Substitutions in a nanobody against an HsdR N-terminal domain protein

The target is a type I restriction enzyme HsdR N-terminal domain-containing protein from Bacillota.

Target sequence: NETGDIIDTLSGISLKDTPEERVRQRFIGILQTDYGYAKANIAREVPVQQGSKILLSTDEAEIRADIVVYANKKACLERDQGNILFVVECKKPTVTEGYTQLVSYINNTSAIGGVWTNGEGMYVYKKRNGGEIGLDEILTLPRY

Starting nanobody, numbered sequentially along the chain: EVQLVESGGGLVQAGGSLRLSCVASGITLENDYLAWYRQPPGNERDWVATIYYDMSNEADSVKGRFTVSRDNAKNTLYLQMNSLEPEDTATYYCWDNDNEIWGQGTLVTVSS

All structures and binding outcomes here are predicted, and none is measured.

Problem: What do Y33F, L34A and S56W do together? In the binder's CDR1, Tyr33 rests on target Ala71 and Leu85 and hydrogen-bonds to Asn83, while binder Leu34 has no stable target contact. Ser56 in CDR2 grazes target Ile112 and Lys127.

Solution: The design is predicted to bind better, and all three substitutions carry forward. Phe33 packs against the same partners without the hydrogen bond, and Ala34 stays out of contact. Trp56 lies against target Asn129 and hydrogen-bonds to it. Binder Glu58 also bonds to Asn129, although binder Asp54 loses a salt bridge to target Lys126. The Asn129 contacts may help, but this step cannot separate the substitutions.

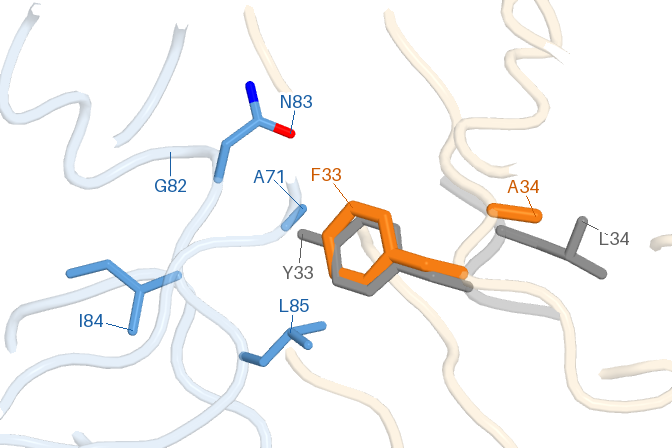
Y33F and L34A near target Ala71, Asn83 and Leu85, with old side chains gray, new ones orange and target residues blue. Throughout, dashed lines are the polar contacts of just the one model drawn; a bond that most other predictions lack is treated as absent in the text.

Problem: How does CDR2 respond to Y52M with M55V? Tyr52 hydrogen-bonds to target Tyr37 and nestles against Leu85, Phe86, Ile112 and Pro142. Met55 touches target Ile112, Lys126 and Pro142.

Solution: Predicted binding is much weaker, and no reliable complex emerges. Both side chains shrink, which may leave this largely hydrophobic patch poorly covered.

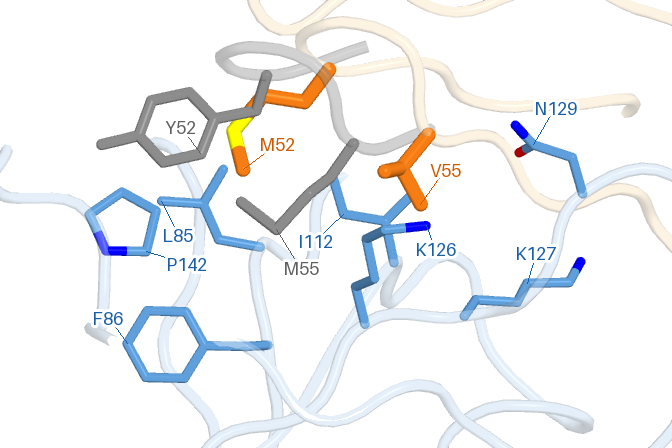
Y52M and M55V beside target Leu85, Ile112, Lys126 and Pro142.

Problem: What about D98A in CDR3, where Asp98 only brushes target Tyr144?

Solution: Predicted binding is about the same, so Asp98 stays. Ala98 has no lasting contact, and binder Asn57 stops packing against target Ala111. The acidic side chain seems to contribute little.

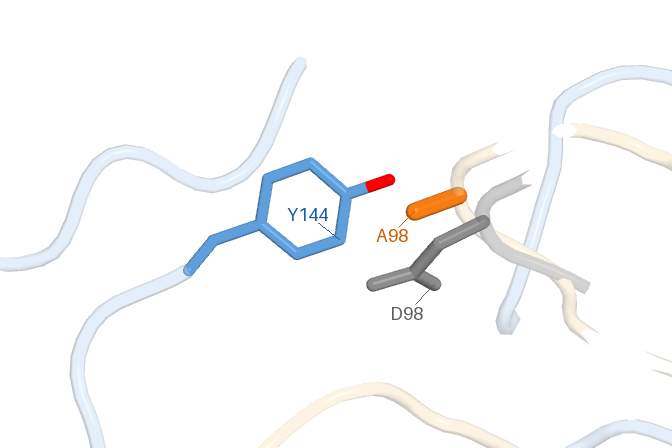
D98A beside target Tyr144.

Problem: What does Y52K do alone? It puts a flexible, charged chain where the binder's ring meets target Tyr37, Leu85, Phe86, Ile112 and Pro142.

Solution: This variant is predicted to bind far worse. Lys52 retains only target Leu85, while binder Met55 picks up target Ile138. Lysine probably cannot reproduce tyrosine's broad nonpolar face and well-placed hydroxyl.

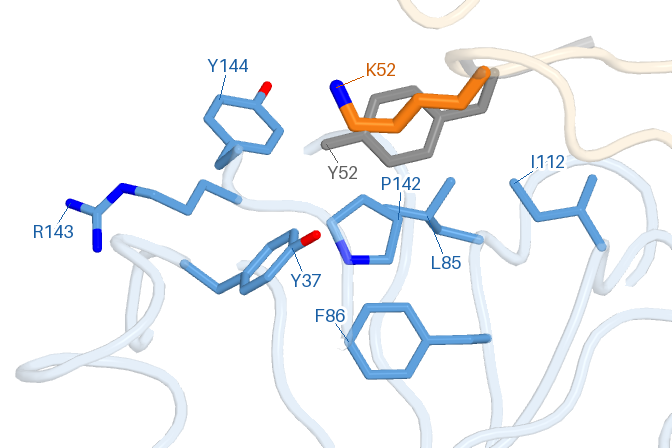
Y52K among target Tyr37, Leu85, Ile112 and Pro142.

Problem: What happens when W56S restores the binder's original serine in place of the tryptophan on target Asn129?

Solution: Predicted binding weakens, so Trp56 stays. Ser56 only skims target Ile112, Lys127 and Asn129. Binder Asp54 regains its salt bridge to target Lys126, but binder Glu58 loses its bond to Asn129. Holding the Asn129 loop appears to matter more than that salt bridge.

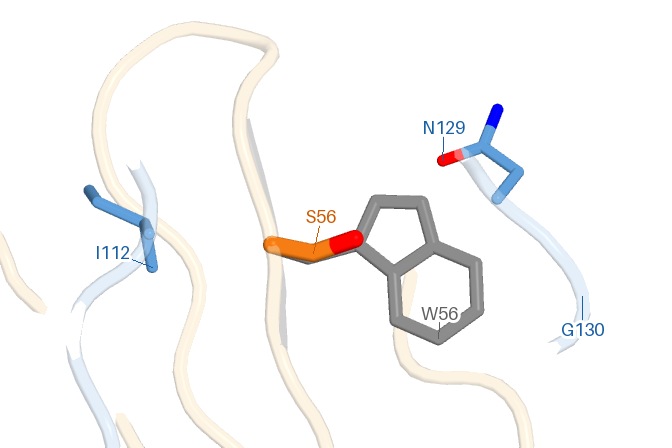
W56S near target Ile112, Asn129 and Gly130.

Problem: Does T50A matter, given that Thr50 in CDR2 lightly touches target Gly82 and Ile112?

Solution: There is little change in predicted binding, and the substitution is not kept. Ala50 still grazes target Ile112, suggesting that threonine's hydroxyl is dispensable. Binder Glu58 gains a salt bridge to target Lys127 without evident benefit.

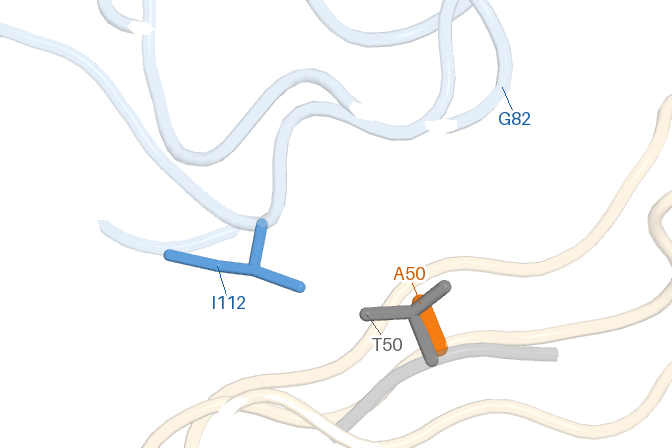
T50A beside target Gly82 and Ile112.

Problem: What follows from N57S? Binder Asn57 hydrogen-bonds to the target backbone at Thr109 and Ala111 and sits against Ser110, Ala111, Ile112 and Lys127.

Solution: Predicted binding is stronger, making this the best design so far. Ser57 hydrogen-bonds to target Lys127 and the Ser110 backbone while still touching Ile112. A shorter polar side chain may fit more comfortably between these residues, even with less packing.

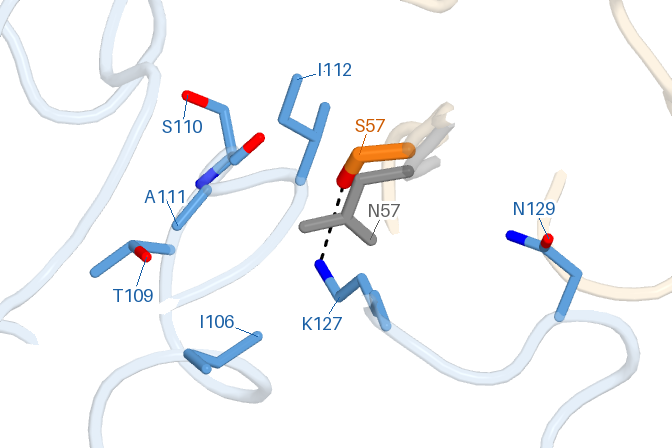
N57S among target Thr109, Ser110, Ala111, Ile112 and Lys127.

Problem: How do T50W, M55Y and D98V fare together? Binder Thr50 and Asp98 brush target Ile112 and Tyr144, respectively. Binder Met55 lies against target Phe86, Ile112, Lys126 and Pro142.

Solution: The combination is predicted to bind much worse, and its placement on the target is uncertain. The added rings could crowd the area around Ile112, though no single substitution can be blamed.

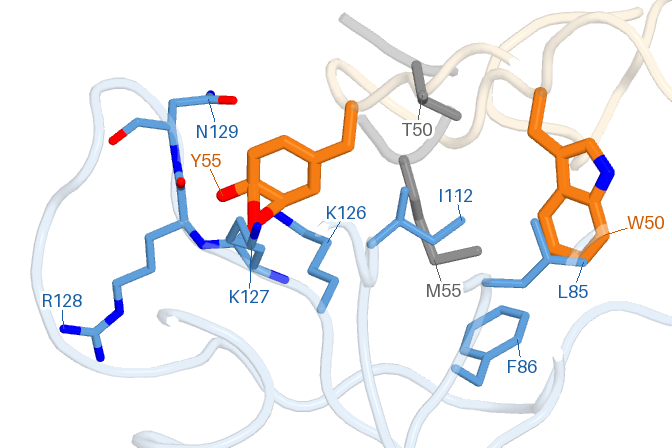
M55Y and T50W near target Leu85, Phe86, Ile112 and Lys126.

Problem: What is the effect of F33Y, Y53F and E58N? Binder Phe33 touches target Ala71 and Leu85. In CDR2, Tyr53 rests on target Pro142 and hydrogen-bonds to the Arg143 backbone, while Glu58 skims target Asn129 and Gly130.

Solution: Predicted binding becomes far weaker. Tyr33 and Phe53 preserve the packing, but Phe53 has no hydroxyl for the backbone bond, and Asn58 makes no stable contact. That missing bond is a plausible cause, although the other substitutions may contribute.

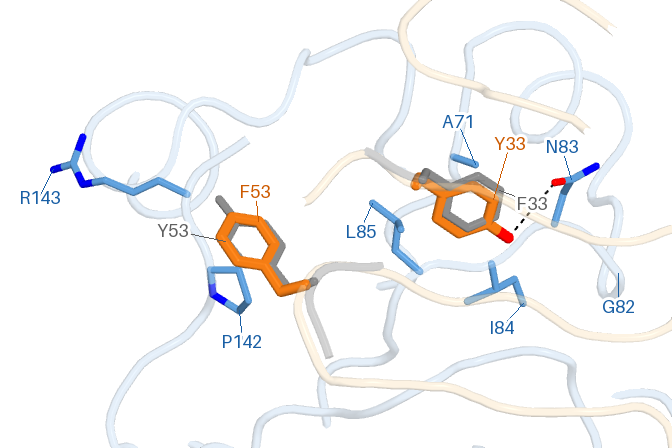
F33Y and Y53F with target Ala71, Leu85, Pro142 and Arg143.

Problem: What comes of pairing T50V with D98A? Binder Thr50 and Asp98 make only glancing contact with target Ile112 and Tyr144, respectively.

Solution: This design is predicted to bind better, and both substitutions are kept. Val50 packs against target Ser110, while Ala98 has no regular partner. Binder Phe33 gains contact with target Asn83, and framework Trp47 with target Gly82 and Thr109, although binder Ser57 loses its Ser110 bond. Exchanging threonine's hydroxyl for a methyl may let the surfaces settle together. D98A alone changed little earlier, which points toward Val50 without isolating it.

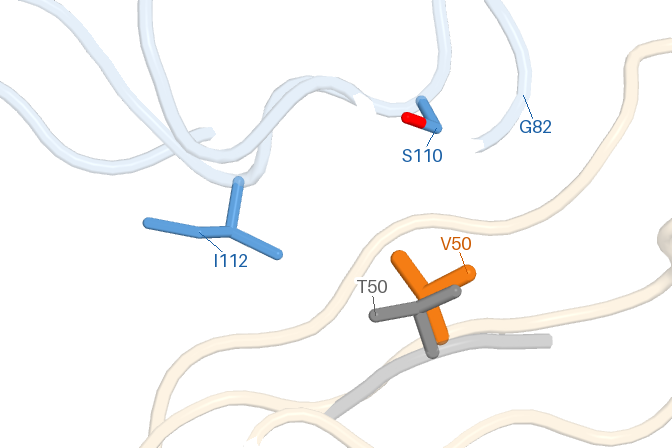
T50V beside target Gly82, Ser110 and Ile112.

Problem: Where do M55Y, E58Y and N97I lead? Binder Met55 touches target Ile112, Lys126 and Pro142. Binder Glu58 now forms a salt bridge with target Lys127 and hydrogen-bonds to Lys127, Asn129 and Gly130. Asn97 in CDR3 hydrogen-bonds to target Asn72 and the Ala71 backbone.

Solution: Predicted binding is much weaker than for the best design so far, with no dependable bound arrangement. Lost charge at position 58, lost hydrogen bonding at 97 and added bulk at 55 could each play a part.

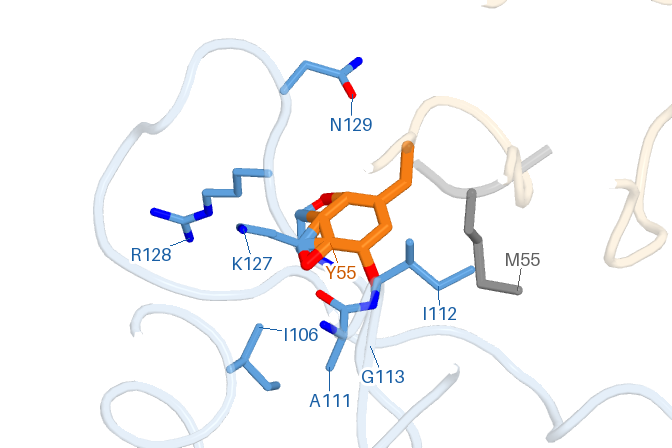
M55Y near target Ala111, Ile112, Lys127 and Asn129.

Problem: How does Y52E behave, placing an acid where binder Tyr52 meets target Tyr37, Leu85, Ile112 and Pro142?

Solution: It is predicted to bind far worse, and the binder cannot be placed with confidence. Burying a carboxylate among nonpolar groups is generally costly. Since lysine also fares badly, as does methionine alongside M55V, the common cause is probably the loss of tyrosine itself.

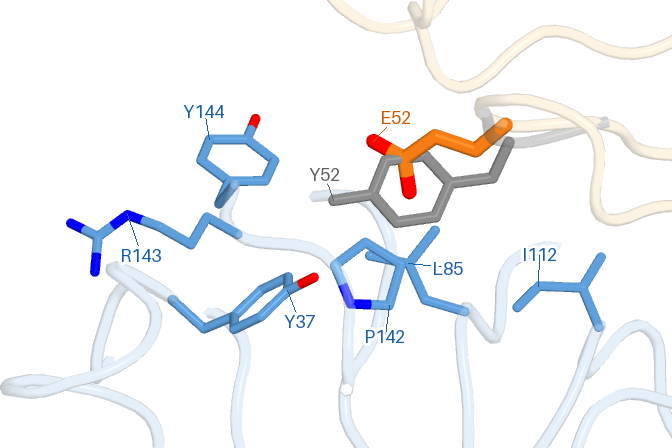
Y52E overlaid on the earlier design's pose, near target Tyr37, Leu85, Ile112 and Pro142.

Problem: What happens with Y53F and N97L? Binder Tyr53 rests on target Pro142 and bonds to the Arg143 backbone, while binder Asn97 bonds to target Ala71 and Asn72.

Solution: Predicted binding weakens sharply, leaving no trustworthy complex to inspect. Both substitutions roughly preserve size while removing polar groups, which suggests that hydrogen bonding matters at one or both sites.

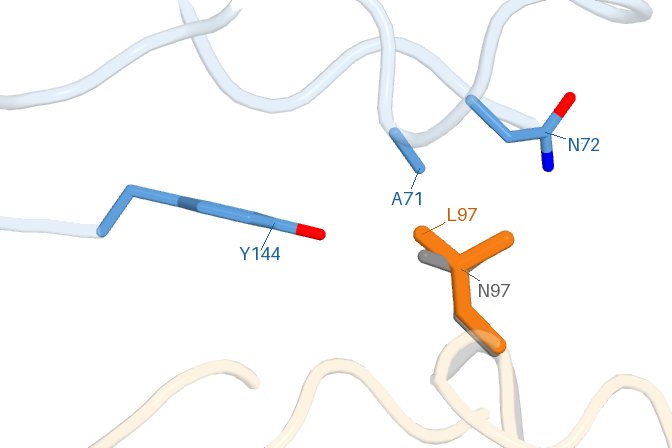
N97L overlaid on the earlier design's pose, near target Ala71, Asn72 and Tyr144.

Problem: What do M55F, W56S and S57N do to CDR2? Met55 touches target Ile112, Lys126 and Pro142, and Trp56 holds target Asn129. Ser57 now hydrogen-bonds to target Lys127 and the Ala111 backbone.

Solution: The variant is predicted to bind much worse. Phe55 keeps methionine's partners and adds target Ile138, and Asn57 recovers its earlier backbone bonds but lacks the Lys127 bond. Ser56 hardly reaches the target, and binder Glu58 loses its bonds to target Asn129 and Gly130. Both reversions undo changes favored in earlier steps, so phenylalanine need not be responsible.

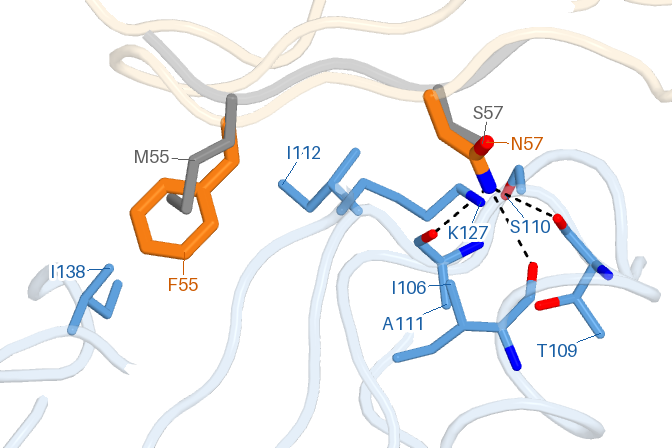
S57N and M55F near target Thr109, Ala111, Ile112, Lys127 and Ile138.

Problem: What does W56S do alone in the best design so far, where Trp56 still packs against and hydrogen-bonds to target Asn129?

Solution: Predicted binding is far weaker, and Trp56 is retained. Ser56 merely brushes target Ile112, Lys127 and Asn129, and binder Glu58 again loses its bonds to target Asn129 and Gly130. Tryptophan probably both grips this loop and helps position Glu58 against it.

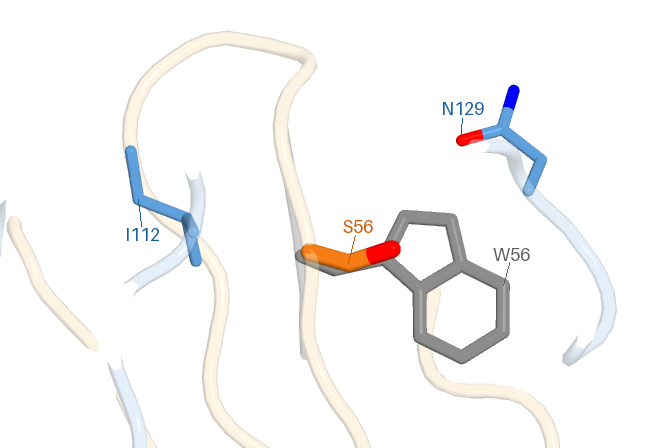
W56S beside target Ile112 and Asn129.

The best design overall comes from the T50V and D98A step. It carries Y33F, L34A, T50V, S56W, N57S and D98A, and is predicted to bind far better than the starting nanobody.

Final sequence: EVQLVESGGGLVQAGGSLRLSCVASGITLENDFAAWYRQPPGNERDWVAVIYYDMWSEADSVKGRFTVSRDNAKNTLYLQMNSLEPEDTATYYCWDNANEIWGQGTLVTVSS

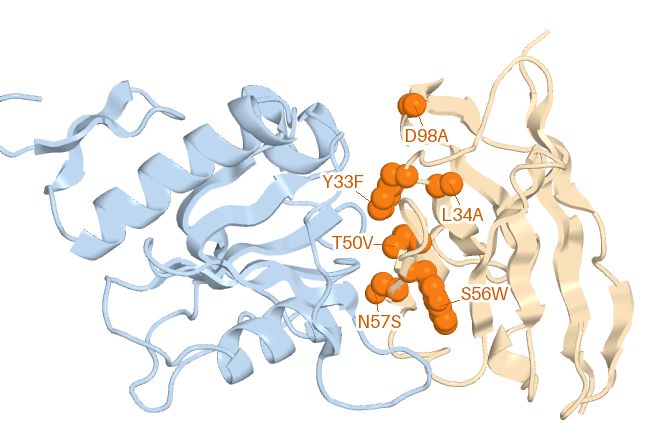
The final complex, with the target pale blue, the binder pale orange and side chains that differ from the start as orange spheres.

Against this target, the predictions favor an interface carried mainly by CDR2. They favor tyrosine at binder position 52 to cover target Leu85, Ile112 and Pro142 and bond to target Tyr37, tryptophan at 56 against target Asn129, and a small polar serine at 57. With less certainty, because the evidence comes from combined substitutions, they favor valine at 50, tyrosine at 53, flexible methionine at 55, glutamate at 58 facing target Lys127, and asparagine at 97. Binder Phe33 and Trp47 add packing, while position 98 seems to need no charge.

The predictions argue against a charged residue at 52 or serine at 56. More tentatively, they also disfavor bulky rings at 50 and 55 and the removal of hydrogen-bonding groups at 53 and 97.